Mutating an antibody Fv against a peptidylprolyl isomerase

The target, a peptidylprolyl isomerase from Emiliania huxleyi: EGDGKTFPSHGDALTVHYTGRLAKSDEVFDNSRERAPFSFTLGAGTVIRGWELGVASMSLGQRATLSISAEAAYGRKGCDQRGNASGTGFIPPNAALIFDVELLDIN

The starting antibody Fv: VH: EVHLQQSGPELVKPGASVKMSCKTSGYDLLDHAIHWMKQSHGKSLEWIGGILPFNGETTYNQKFKVRATLTVGRSSSTAYMDLRSLTSEDSAVYYCVRLGIDPIGAFDVWGAGTTVTVSS VL: DIVLTQSPGSLTVSLGQRATISCRASESVKNISGNLLHWYQQKPGQSPKLLIYRVSNLAFGIPARFNGSGSGTDFALTINPVEADDVATYFCQQNLGLKYTFGGGTKLEIK

Folding the sequences together gives this model.
Amino acid sequence: EGDGKTFPSHGDALTVHYTGRLAKSDEVFDNSRERAPFSFTLGAGTVIRGWELGVASMSLGQRATLSISAEAAYGRKGCDQRGNASGTGFIPPNAALIFDVELLDIN
Amino acid sequence: EVHLQQSGPELVKPGASVKMSCKTSGYDLLDHAIHWMKQSHGKSLEWIGGILPFNGETTYNQKFKVRATLTVGRSSSTAYMDLRSLTSEDSAVYYCVRLGIDPIGAFDVWGAGTTVTVSS
Amino acid sequence: DIVLTQSPGSLTVSLGQRATISCRASESVKNISGNLLHWYQQKPGQSPKLLIYRVSNLAFGIPARFNGSGSGTDFALTINPVEADDVATYFCQQNLGLKYTFGGGTKLEIK
Repeated sequence: EGDGKTFPSHGDALTVHYTGRLAKSDEVFDNSRERAPFSFTLGAGTVIRGWELGVASMSLGQRATLSISAEAAYGRKGCDQRGNASGTGFIPPNAALIFDVELLDIN
Repeated sequence: EVHLQQSGPELVKPGASVKMSCKTSGYDLLDHAIHWMKQSHGKSLEWIGGILPFNGETTYNQKFKVRATLTVGRSSSTAYMDLRSLTSEDSAVYYCVRLGIDPIGAFDVWGAGTTVTVSS
Repeated sequence: DIVLTQSPGSLTVSLGQRATISCRASESVKNISGNLLHWYQQKPGQSPKLLIYRVSNLAFGIPARFNGSGSGTDFALTINPVEADDVATYFCQQNLGLKYTFGGGTKLEIK
């Protein structure tokens, strides 16, 4: 569904929309469409490594479902941001995640 | 408790190299980038470079690119910086630092620093 | 590279007073997700510690008397009220992209 020709490179600023859910329960823990698009720099290491690998393989405009193992997500520790205004809820230990991601812009 | 244990002080002559270590504990090394900073006496911090341990990918400040090499030993949970061709201007404290995952996205855990003194 | 200019270079305040430290960026540090501007505290003889991330978010364990503000190119750190434990040098830092720069630092002292 993407353009099949414009792919991210190391150092590019990527802008996405995403919905994240727990693979086991299908419970949504975060949804950028309820806020604003999310931007990150590929290769900076500010996102989980499942995103570093998965989003880098997408072309501009592509919508994809990323199935991310717990190891490539938050691992044994999980992530508990409940009560934080950042938007990410609770991801239990050893949770595999499913993200529906749309790559909106590559700069 | 997350901790970055840096190697001890180095006293070297101009033209030498040093290899500093940064042993990580309390978290999975593969989950966070490790960066290195220089702080000369009485001055601010200067970014040297960073490494993503899960794939070994590095990014360097152009100022240091020729002289610095960042590596990781995954089995030992240790990051390394090899800094070559030292001059007196390289006398500084060098920090290894962990980059936090979003929403933090900032340098959230710092080592205590390695003091390098280049004496002629 | 994005240059961060802090002012003042040092300041001395009385306990209980308000301290304000400025950080000006040579170009915007903002992307669509927000401003990538952070503050660190470095007490004498210690390594830096994350104080505030993404302009105004307090790092874990940082008391509410620390407050960050600003957008685009102009940012401030405010400490109110200043306490004896706040004697330190404060640095701003940006990480828009893969190039990271720090401000020159502001030394806070208590009179």

Residues are numbered sequentially along each chain, and antibody residues are marked heavy or light. The heavy chain meets the target's loop from Gly43 to Thr46, the helix carrying Arg49, Glu52 and Leu53, and the loop residues His10, Gln81 and Ser86. The light chain lies along the target's strand around Ser39 and Thr41. All structures and binding outcomes here are computed, and none has been measured.

The first trial puts arginine in place of heavy Ala33, a CDR-H1 residue that grazes target Ala44. With this mutation, predicted binding weakens sharply. No reliable pose emerges, probably because there is too little room for a long, charged side chain beside the target loop. The starting design remains the running best.

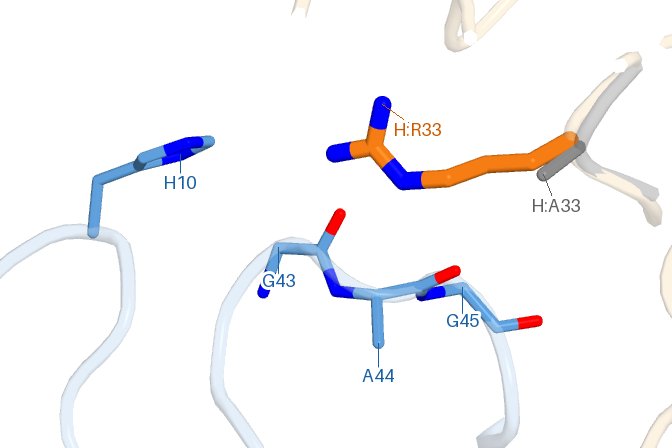
Arginine (orange) in place of heavy Ala33 (gray), laid onto the earlier pose beside target His10, Gly43, Ala44 and Gly45 (blue). Each close-up shows one of several predicted models, with close polar atoms joined by dashes; some don't hold up in repeat predictions, and the text doesn't count them.

Trial 2 puts phenylalanine in place of light Leu98, which nestles from CDR-L3 among target His10, Gly11, Thr41 and Ala44. The change is predicted to be strongly destabilizing for binding. The variant cannot be placed with confidence, suggesting that a rigid ring fits this niche poorly despite being hydrophobic.

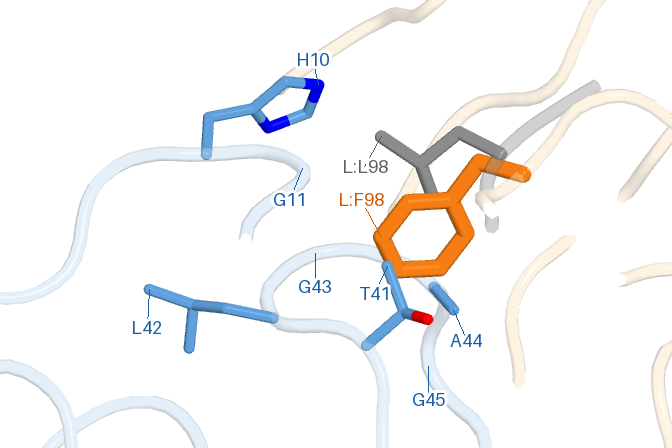
Phenylalanine in place of light Leu98, laid onto the earlier pose near target His10, Gly11, Thr41 and Ala44.

Trial 3 puts tryptophan in place of heavy Leu30 in CDR-H1. The leucine rests against target Arg49 and also shares a backbone hydrogen bond with it. The computed verdict is neutral, and the running best stays. Tryptophan keeps the packing without the hydrogen bond, so its broad ring may offset the missing bond.

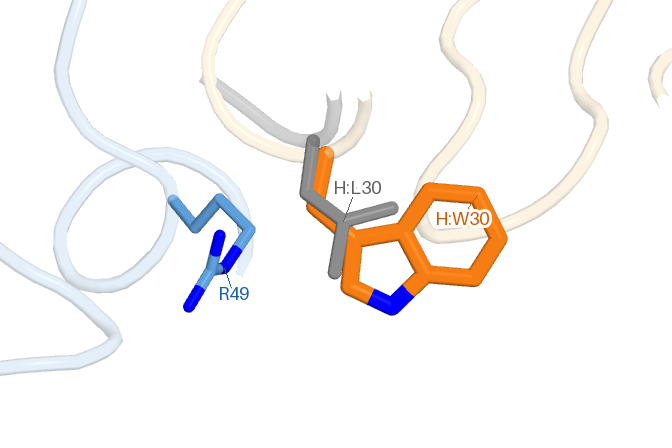
Tryptophan in place of heavy Leu30, beside target Arg49.

Trial 4 puts isoleucine in place of heavy Leu52, a CDR-H2 residue lying against target Gly43. With isoleucine, predicted binding falls steeply. The Gly43 contact survives, but heavy Asp31 loses its salt bridge to target Arg49. Branching nearer the backbone may disturb the neighboring loops, though the contacts do not fully explain so large a loss.

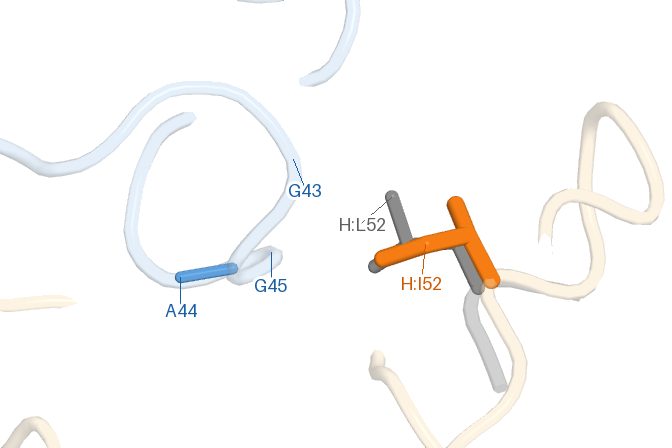
Isoleucine in place of heavy Leu52, beside target Gly43, Ala44 and Gly45.

Trial 5 puts glutamate in place of heavy Pro103, which touches target Gln81 and Ser86 from CDR-H3. This variant is modelled as severely destabilizing for binding. Its pose is uncertain. Proline restricts the backbone, so a flexible, charged replacement may cost both loop shape and packing.

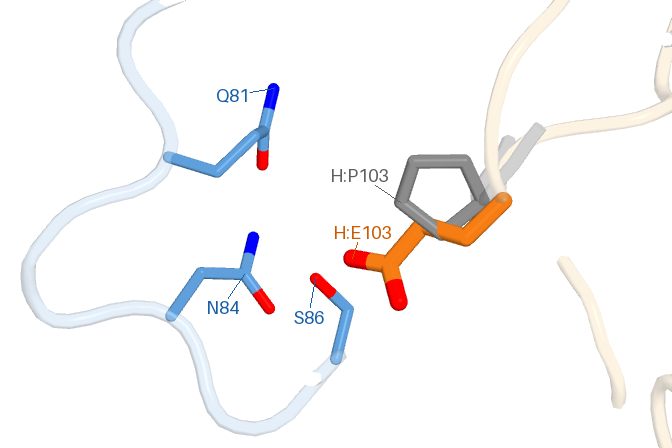
Glutamate in place of heavy Pro103, laid onto the earlier pose near target Gln81, Asn84 and Ser86.

Trial 6 puts aspartate in place of light Ser33, a CDR-L1 residue hydrogen-bonded to the backbone of target Ser39. The predicted verdict is a large loss. No dependable complex results. Serine's hydroxyl can donate a hydrogen bond, whereas a charged carboxylate only accepts, which may leave aspartate mismatched with the strand.

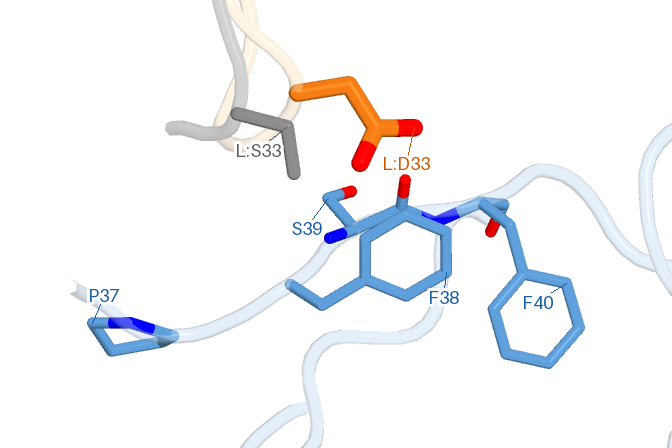
Aspartate in place of light Ser33, laid onto the earlier pose along target Pro37 to Phe40.

Trial 7 puts glycine in place of heavy Leu52, removing the side chain that covers target Gly43. With glycine, expected binding weakens greatly. The antibody has no convincing placement. Since isoleucine also fares badly, this position seems to need leucine's particular shape.

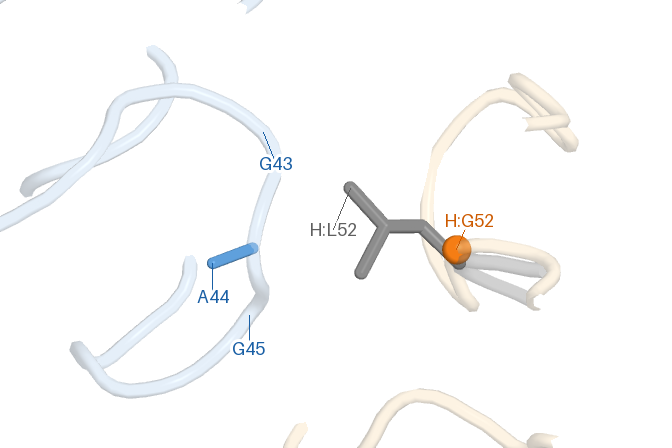
Glycine in place of heavy Leu52, laid onto the earlier pose near target Gly43, Ala44 and Gly45.

Trial 8 combines valine in place of heavy Phe54 with threonine in place of heavy Pro103. The CDR-H2 phenylalanine spans target Arg49, Glu52 and Leu53, while the proline meets target Gln81 and Ser86. The pair is computed to be strongly destabilizing for binding. The pose is unresolved. Valine may cover too little of the helix and threonine may loosen CDR-H3, but their effects cannot be separated.

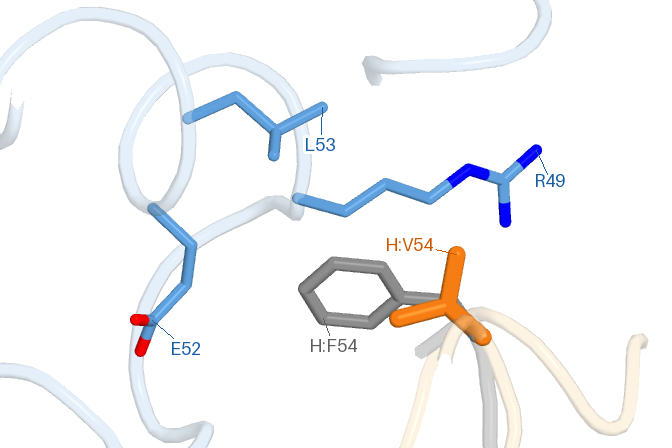
Valine in place of heavy Phe54, laid onto the earlier pose near target Arg49, Glu52 and Leu53.

Trial 9 puts asparagine in place of heavy Glu57, a CDR-H2 residue that leans on target His10 and hydrogen-bonds to it. The mutation scores as a large predicted loss. No trustworthy pose is found. The shorter, neutral amide may lack the reach or charge that suits the histidine.

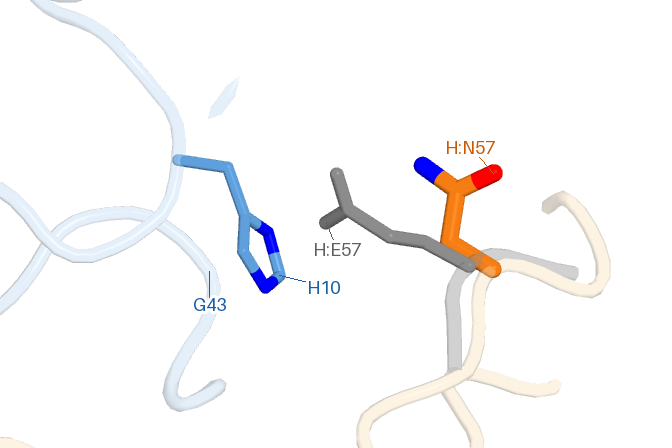
Asparagine in place of heavy Glu57, laid onto the earlier pose near target His10 and Gly43.

Trial 10 puts phenylalanine in place of light Ser33, the partner of the target's Ser39 backbone. With phenylalanine, modelled binding drops sharply. The complex is too uncertain to assign contacts. Taken with the aspartate result, this suggests that the strand prefers a small, neutral hydrogen-bonding neighbor.

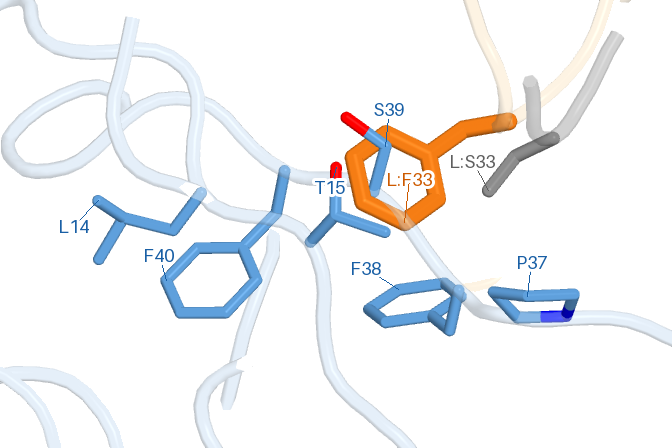
Phenylalanine in place of light Ser33, laid onto the earlier pose near target Thr15, Pro37, Phe38 and Ser39.

Trial 11 puts asparagine in place of light Leu98, amid target His10, Gly11, Thr41 and Ala44. The predicted effect on binding is severely destabilizing. The variant finds no clear pose. Asparagine is near leucine's size but polar, while phenylalanine is nonpolar but larger, so the niche probably selects for both shape and hydrophobicity.

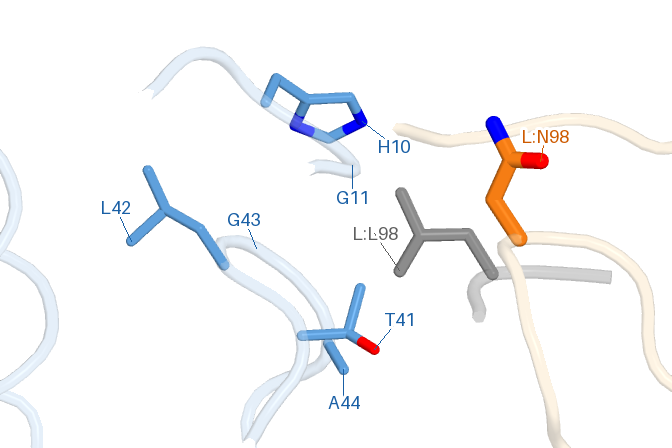
Asparagine in place of light Leu98, laid onto the earlier pose near target His10, Gly11, Thr41 and Ala44.

Trial 12 puts arginine in place of heavy Asp102 in CDR-H3. The aspartate touches target Phe38 and Thr46, with a backbone-to-backbone hydrogen bond to the latter. The computed verdict is a gain, and this variant becomes the running best.

Arginine keeps that bond and the Phe38 contact, adding a salt bridge to target Asp30, a hydrogen bond to target Tyr18 and a backbone hydrogen bond with target Tyr74. Heavy Pro103 also picks up target Cys79, and light Ser33 picks up target Phe38. The long, positive side chain probably reaches partners unavailable to aspartate, outweighing the like charge of nearby target Arg35.

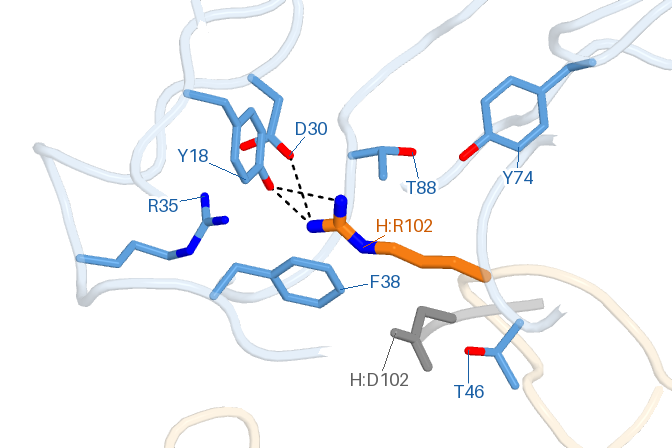
Arginine in place of heavy Asp102, among target Tyr18, Asp30, Arg35, Phe38, Thr46 and Tyr74.

Trial 13 puts lysine in place of neighboring heavy Ile101, which now sits against target Thr46, Val47 and Tyr74. With lysine, predicted binding weakens, so isoleucine stays. Lysine keeps those contacts and reaches target Ile48, and heavy Arg98 is no longer close to the like charge of target Lys77. However, heavy Arg102 loses its bond with target Tyr74, and heavy Pro103 leaves target Cys79. A charge in this largely nonpolar patch probably unsettles the loop.

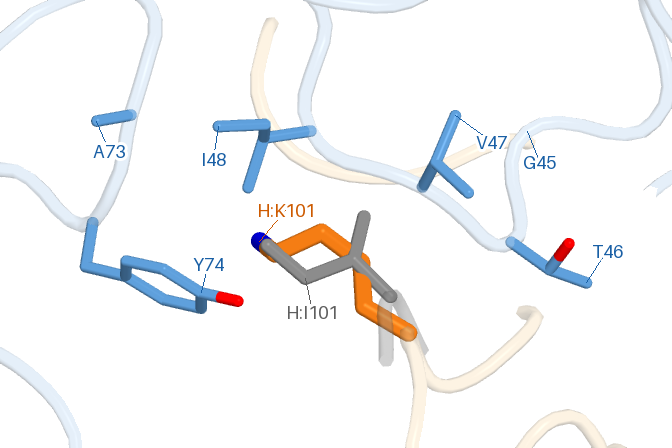
Lysine in place of heavy Ile101, beside target Thr46, Val47, Ile48 and Tyr74.

Trial 14 combines asparagine in place of heavy His32 with glutamine in place of heavy Gly105. The CDR-H1 histidine has no lasting target contact, and the CDR-H3 glycine only brushes target Thr46. The pair is predicted to be stabilizing for binding, and both mutations join the running best.

Heavy Gln105 settles against target Thr46, while heavy Asn32 makes no steady contact. Heavy Leu99 gives up its own contact with that threonine, and the close approach of heavy Arg98 to target Lys77 disappears. Better packing and less repulsion may both help, but neither mutation can be credited alone.

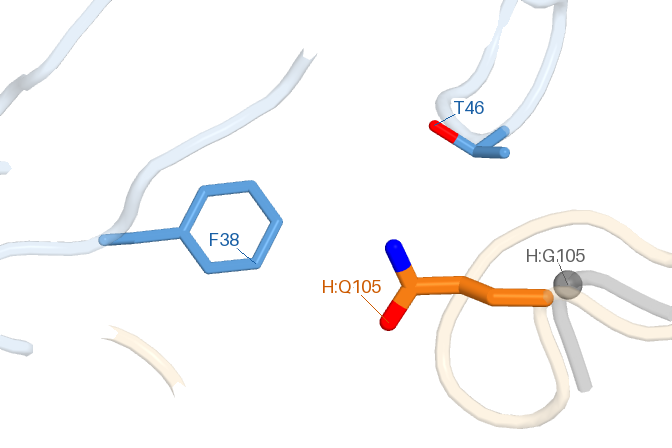
Glutamine in place of heavy Gly105, beside target Phe38 and Thr46.

Trial 15 puts serine in place of heavy Asp31, which forms a salt bridge from CDR-H1 to target Arg49. The mutation scores as a predicted gain and is carried forward. Serine only skims target Glu71, and the bridge disappears along with heavy Leu30's backbone hydrogen bond to target Arg49. These contacts do not explain the gain. In the resulting design heavy Asp28 pairs with that arginine, so a second acid nearby may be dispensable.

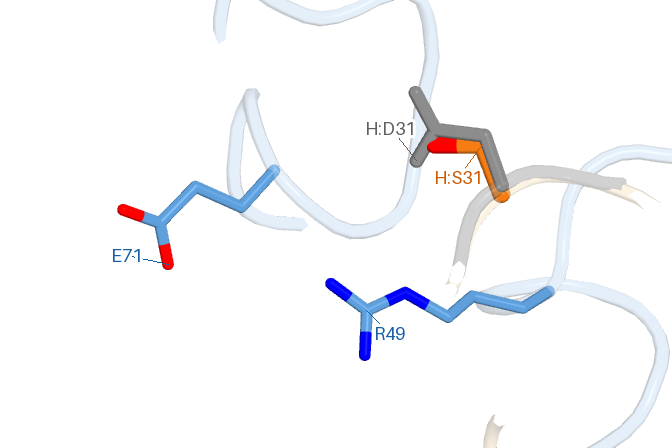
Serine in place of heavy Asp31, near target Arg49 and Glu71.

Trial 16 combines leucine in place of heavy Gly26 with lysine in place of light Tyr53. The CDR-H1 glycine grazes target Lys77, and the framework tyrosine lightly meets target Gln81 and Asn84. With both mutations, predicted binding weakens sharply, and neither is kept. Neither new residue holds a target contact, and the pose shifts: heavy Asp28 and Leu30 lose target Arg49, and heavy Pro103 loses target Gln81. Either original residue may help position the loops, though this trial cannot tell which.

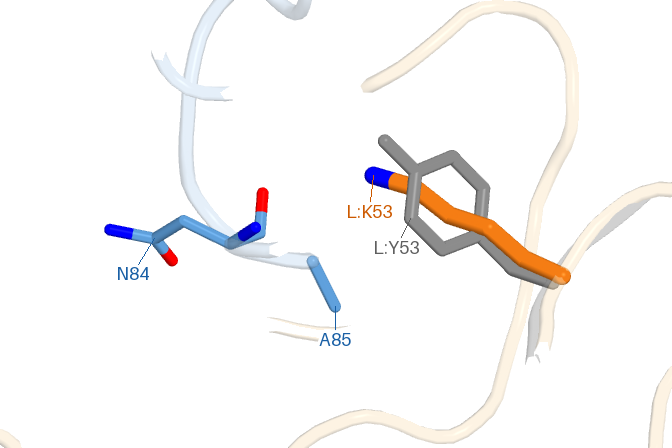
Lysine in place of light Tyr53, with the old antibody laid onto the new pose near target Asn84 and Ala85.

The overall best design carries heavy Ser31, Asn32, Arg102 and Gln105, with the light chain unchanged. Its interface is modelled with confidence, and it is predicted to bind far better than the start.

Its sequence: VH: EVHLQQSGPELVKPGASVKMSCKTSGYDLLSNAIHWMKQSHGKSLEWIGGILPFNGETTYNQKFKVRATLTVGRSSSTAYMDLRSLTSEDSAVYYCVRLGIRPIQAFDVWGAGTTVTVSS VL: DIVLTQSPGSLTVSLGQRATISCRASESVKNISGNLLHWYQQKPGQSPKLLIYRVSNLAFGIPARFNGSGSGTDFALTINPVEADDVATYFCQQNLGLKYTFGGGTKLEIK

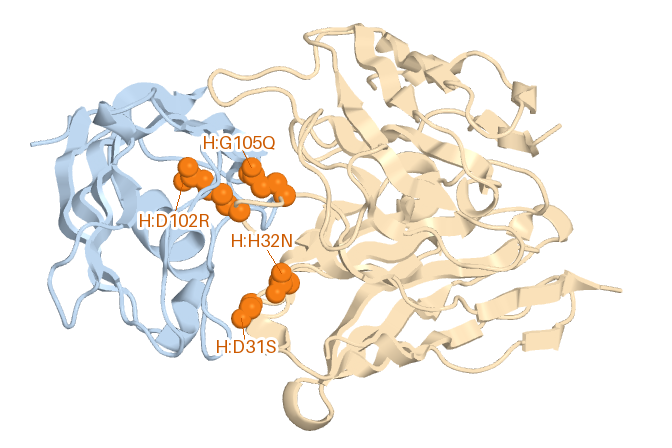
The whole final complex, with the target pale blue, the antibody pale orange and the side chains that differ from the start as orange spheres.

Against this target, the predictions favor a long, positive side chain at heavy 102, reaching target Asp30 and Tyr18 while its backbone pairs with target Thr46. Beside it they favor nonpolar isoleucine at heavy 101 and proline at heavy 103, with heavy Gln105 and Asn32 supported only as a pair. At the target helix, the favored design keeps aromatic heavy Phe54 and acidic heavy Asp28, with serine preferred to aspartate at heavy 31.

The predictions also favor leucine at heavy 52 and light 98, glutamate at heavy 57 facing target His10, and small, neutral serine at light 33 against the target strand. They disfavor arginine at heavy 33, bulk or negative charge at light 33, lysine at heavy 101, and even modest reshaping of the leucines that flank target Gly43 and Ala44.